# A helical minibinder against a Hoeflea olei surface antigen domain-containing protein

Target sequence: MSALTIDDSTTGAITPLSADSEIQSDSTVIRDLVGALGQAGMAEPQPWSNTLTGSAGVIGGVTAVADGARACRQFRTTRHSYDGVGMFEGRVCQRPDGGWDLLNFDRIGA

Starting binder, 85 residues: DNDSFWDFLRKLAKLFKKLEKEIEESEDEEEWEEIIKKYRPEFYNLLSEYFSEEQKKKFMKSFGNYFENLMEKMRKKKKKKKLKN

In silico complex, binder last:
């Protein structure tokens, strides 16, 4: 349930709800792009944008990984948003119906 | 393999941070176009190392709205500062 805690600190751990909503929106664009890549597309950087948030970025470092029986892809991306520029990493894994789940989307330090 | 793209992504993020910092520190909107012009060759050189011509076009399309939003953000920030002062 509310395992996530809202923290007012300026460390950037927890942001206002609208900022989290923008990151979530961007992550779905990124999830769908990474999932739709063919093998050639995984070998090259992929620009993305999200007209709903005004964010943009470049996906790179997409690697196929196995997670048990699931086909998964590990990726890294820049995210250029109203809040500034960040780097993120994540993993998407294919569902049996052919869709993709985003297992994580974490900010990383440069 | 992904380590080579990591370095590219890090350099790209660094260039954007430098550009945004210079724009934010500028008090004169007339300087913003000159600042962007100054950084354009560095972006071009970095992109040319990692992108085909088609990918560079895709990058420009993807980042067009971002740049417009960045300029509008900086105008609002500057206007807010004037009202406080």

The site lay across the target's strands and adjoining loops. Binder helix 1 set F5 against target A43–P45, W6 against target R76, M87 and I108, and L9 over target V58 and T78. Binder helix 3 ran from target P45 past H80 to Y82.

All structures and effects were computed, not measured, with each outcome drawn from comparing predicted interfaces. Every mutant was built on and judged against the best design so far, called the reference.

## The rim and the central strands

Predicted binding for the N2F, A13I, K58L, Y66F mutant seemed far weaker than for the starting reference. F2 lost the hydrogen bond to the backbone of target G61, and L58 only grazed target P47, where lysine had rested. I13 gained packing around target V85 and F66 stayed on target H80 and S81, apparently without offsetting those losses.

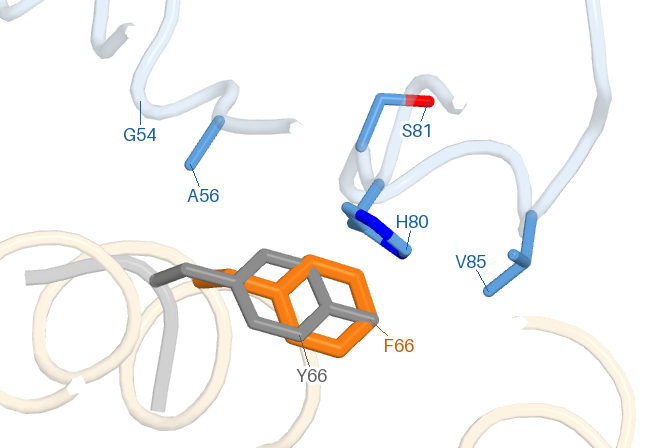
Y66F beside target H80 and S81, with the old side chain gray, the new one orange and target residues blue. The close-ups each come from a single predicted structure, whose polar contacts are dashed; the text counts only contacts that most of the models share.

With L9V, F51L, Q55S and S62A, binding was expected to decrease. V9 kept only target T78 and M87 from leucine's broad footprint, and L51 let go of target V58. S55 traded a hydrogen bond to the target's P45 backbone for one to E44, while A62 met target W48. Smaller side chains probably left the centre underfilled.

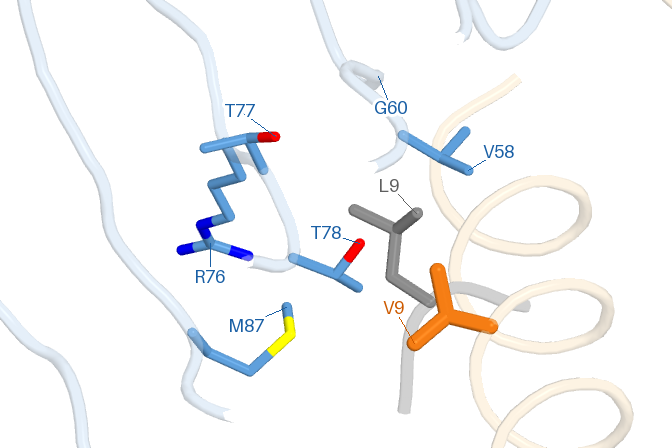
L9V among target V58, G60, R76, T78 and M87.

N2R, L12F, K17F and K73L together were a large predicted setback. The original residues had touched target G61, V58, V85 and Y82, respectively. The mutant could not be placed reliably, so no new contacts could explain the result.

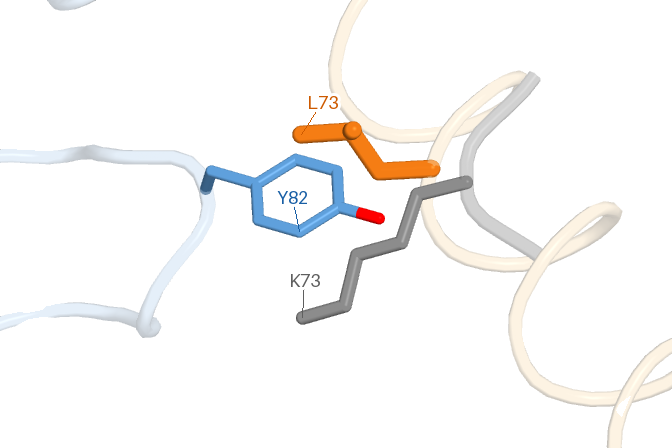
K73L near target Y82, with the mutant laid onto the reference's pose.

Modelled binding for the W6F, Q55N, S62I mutant seemed stronger, and it became the reference. F6 held target R76, M87 and I108 with a smaller ring. N55 kept the bond to the target's P45 backbone and added hydrogen bonds to E44 and Q46. I62 covered target P47, W48 and S49, which serine had only brushed. The added bonds and nonpolar cover plausibly helped, though no swap was tested alone.

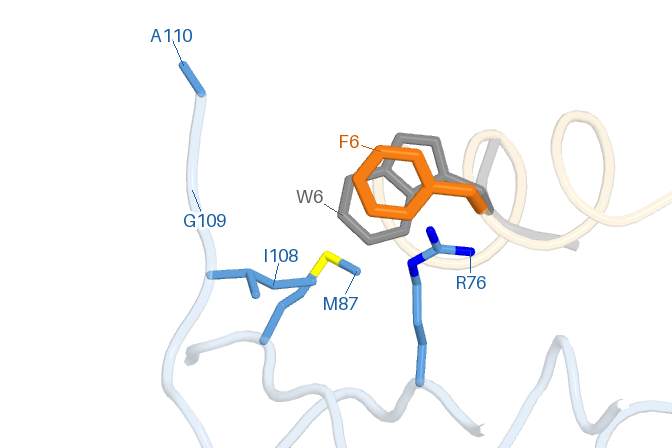
W6F against target R76, M87 and I108.

## Around target T78, H80 and Y82

Once N2Y, A13L, F16I and F63Y were introduced, binding was expected to fall. Y2 hydrogen-bonded to target R76, L13 reached target V85, and I16 stayed on target H80. Y63 bonded to target H80 and the G57 backbone but left A56 and V58, suggesting that nonpolar packing mattered more there than hydrogen bonds.

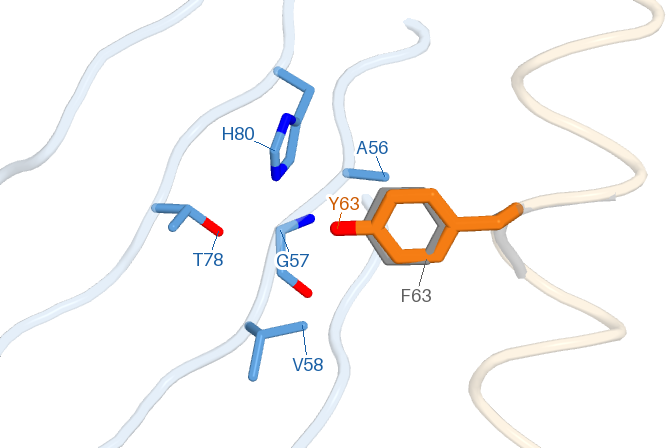
F63Y beside target A56, G57, V58 and H80.

L9M, A13Q, I62N and K77E were likely a major setback for predicted binding. M9 lost target V58, G60 and R76, and polar N62 lost target P47 and W48, so two packed patches thinned at once. Q13 touched target V85, while binder position 77 had no lasting contact before or after.

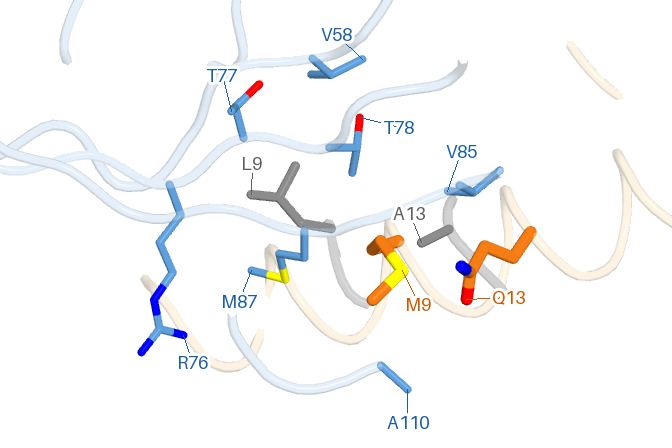
L9M and A13Q near target V58, T78, V85 and M87.

Computed binding for the L9S, Y66S, K77Y mutant seemed far below the reference. No dependable pose emerged. L9 had covered the central strands and Y66 had lain on target A56 and H80, so the serines presumably removed too much buried surface.

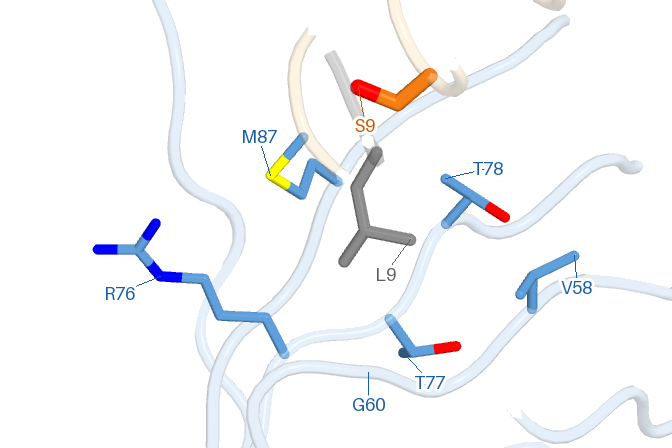
L9S with target V58, R76, T78 and M87.

With F6Y and F63N, binding was expected to weaken. Y6 kept target R76 and M87 but lost I108. N63 hydrogen-bonded to target H80 but gave up the ring's packing across A56–V58. Added polarity seemed a poor trade at these nonpolar patches.

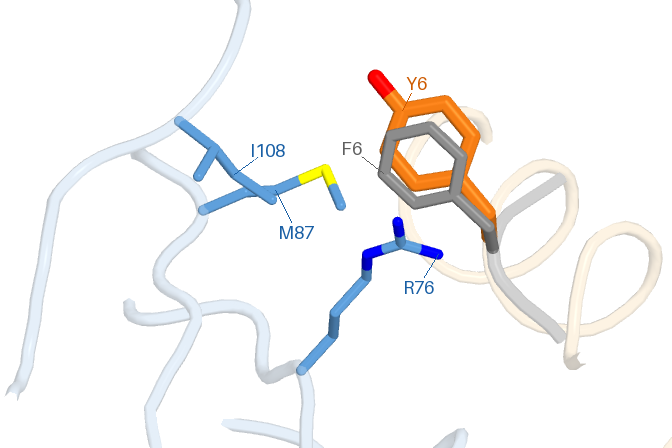
F6Y beside target R76, M87 and I108.

E20I with Y66F was a predicted wash, and the reference stood. I20 made no stable contact, where glutamate had skimmed target V85. F66 lost the hydrogen bond to the target's S81 backbone but lay against A56, H80, S81 and Y82, so the hydroxyl appeared dispensable.

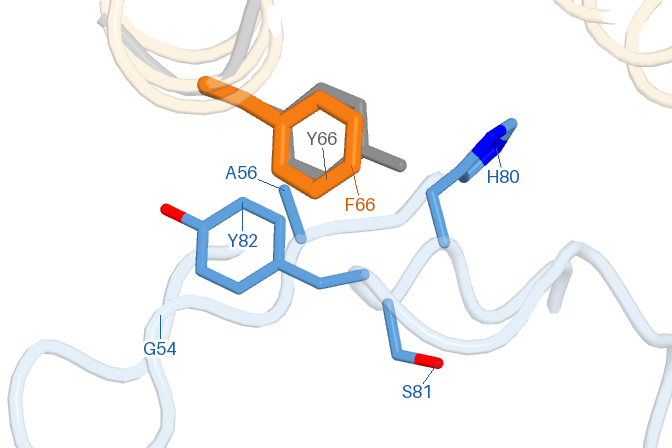
Y66F among target A56, H80, S81 and Y82.

## The target's A43–P47 stretch

Predicted affinity for the F5H, F63E, K73L mutant seemed much lower than for the reference. H5 gained hydrogen bonds to the backbones of target A43 and G61, and L73 remained on target Y82. E63 lost all of phenylalanine's steady contacts, and a charge facing the patch around target V58 was a plausible cause of the drop.

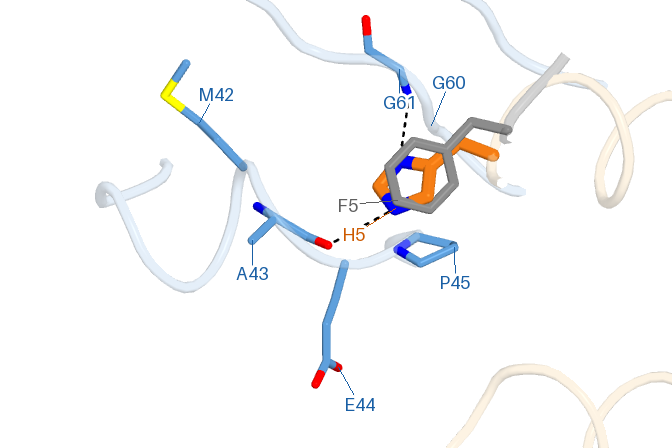
F5H near target A43, E44, P45 and G61.

Once F51M and M74L were made, binding was expected to increase, and both were carried forward. M51 touched target P45, P47 and V58 just as phenylalanine had, and binder position 74 held no steady contact either way. Binder N55 added packing against target E44, but the contacts explained little of the gain.

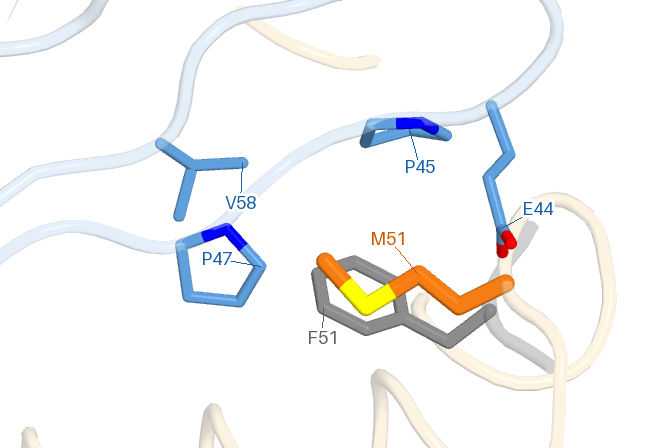
F51M against target P45, P47 and V58.

F5Q, E20I, K61D and K77R were a predicted improvement and gave the next reference. Q5 hydrogen-bonded to the backbones of target A43 and G61 while still lying along E44 and P45; an amide suits exposed backbone. The other three swaps made little or no contact, though their share could not be separated. Binder K17 and N69 also gained hydrogen bonds, to the target's A110 backbone and Y82 respectively.

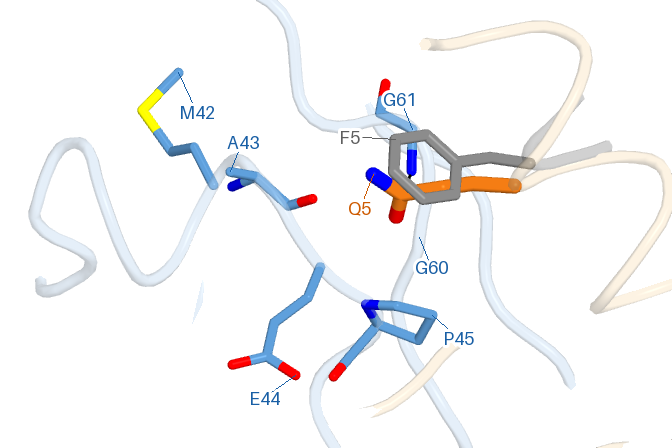
F5Q among target A43, E44, P45, G60 and G61.

## The target's R76–M87 face and its flanks

Modelled binding for the F6I, K17W, F63K, N69F mutant seemed lower than for the reference. I6 lost target M87 and I108, and K63 had no lasting contact. W17 and F69 gave up the hydrogen bonds to target A110 and Y82. Any of these losses could have contributed.

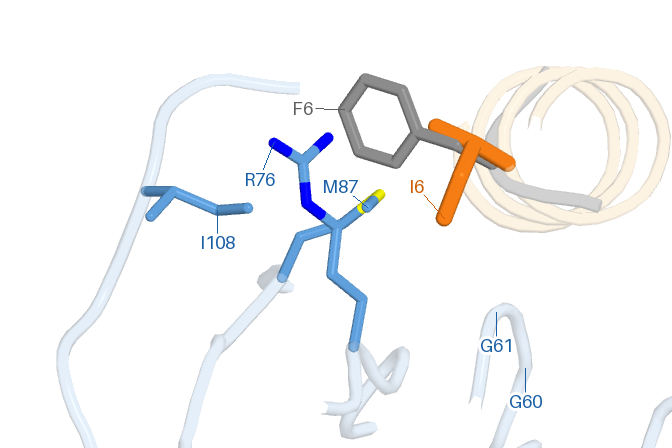
F6I near target R76, M87 and I108.

With L12F, A13F, I62V and F63S, binding was expected to drop sharply. F12 added target H80 and F13 spread over target T78 and V85–M87, but V62 lost target P47 and S63 left its patch entirely. Binder F6 also came off target M87 and I108, perhaps displaced by the new bulk on helix 1.

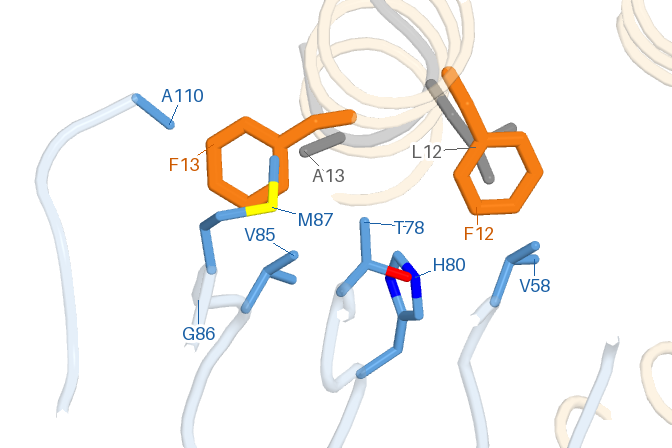
A13F and L12F beside target V58, H80, V85 and M87.

F6D, L12P and K73L were likely a severe setback for computed binding. D6 formed a salt bridge with target R76 but lost M87 and I108, while L73 stayed on target Y82. P12 left target V58, and proline may have distorted helix 1, since binder Q5 also lost target A43–P45.

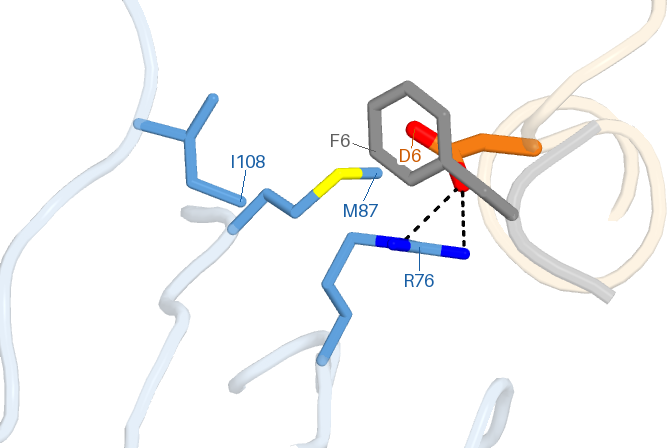
F6D with target R76, M87 and I108.

Predicted binding for the I20D, I62L, L70D mutant seemed far weaker. L62 kept isoleucine's partners and D20 still only brushed target V85, whereas D70 lost leucine's packing against target Y82. That loss, along with hydrogen bonds lost to target E44, S81 and A110, offered the likeliest explanation.

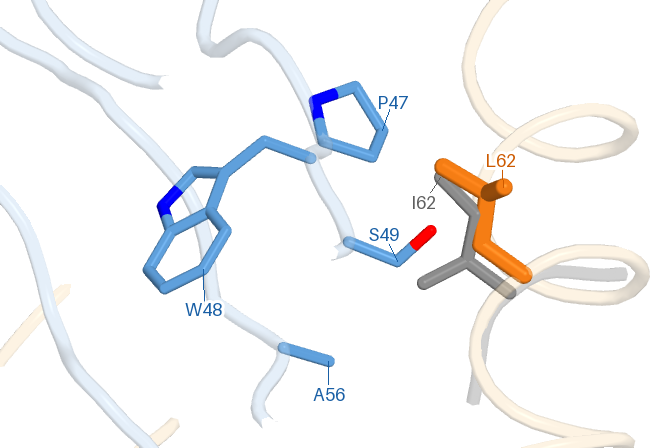
I62L against target P47, W48 and S49.

Once Q5R and F6E were introduced, binding was expected to decline. R5 kept only the bond to the backbone of target A43. E6 paired with target R76 but shed M87 and I108, again suggesting that a salt bridge could not replace the ring.

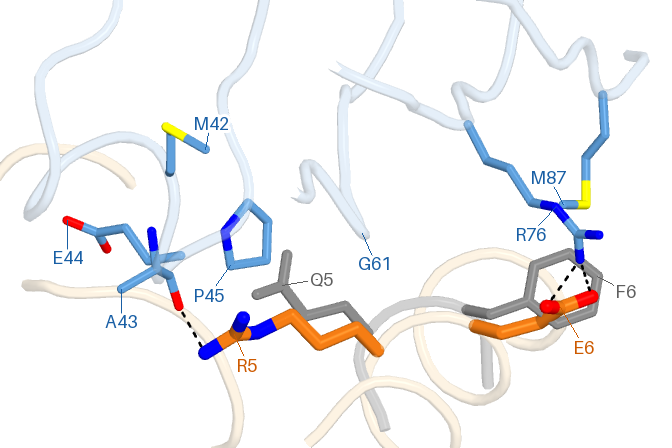
Q5R and F6E near target A43, G61, R76 and M87.

## The whole interface

The best design was the F5Q, E20I, K61D, K77R mutant, which also carried W6F, Q55N, S62I, F51M and M74L. It was predicted to bind far better than the start, with a confidently modelled interface.

Final binder: DNDSQFDFLRKLAKLFKKLIKEIEESEDEEEWEEIIKKYRPEFYNLLSEYMSEENKKKFMDIFGNYFENLMEKLRKRKKKKKLKN

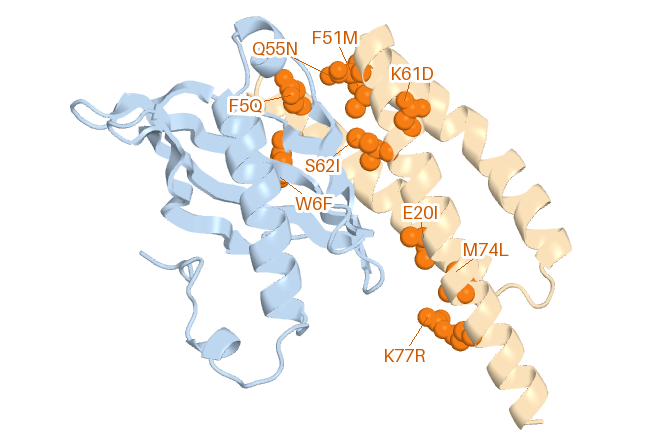
The final complex, with the target pale blue, the binder pale orange and side chains that differ from the start as orange spheres.

Because swaps came in groups, preferences at single positions remained inferences. The predictions favored a nonpolar core: binder L9 and F63 around target V58, F6 on target M87 and I108, I62 on target P47 and W48, and M51 beside target P45. Near target H80 and Y82, they favored an aromatic ring at binder position 66 and leucine at 70. At the rim, they favored neutral amides, with binder Q5 and N55 hydrogen-bonding along target A43–Q46.

They disfavored mutants that replaced binder L9, put polar or charged groups at binder positions 6, 62, 63 or 70, or introduced proline into helix 1. New hydrogen bonds and salt bridges did not appear to repay lost packing in the core.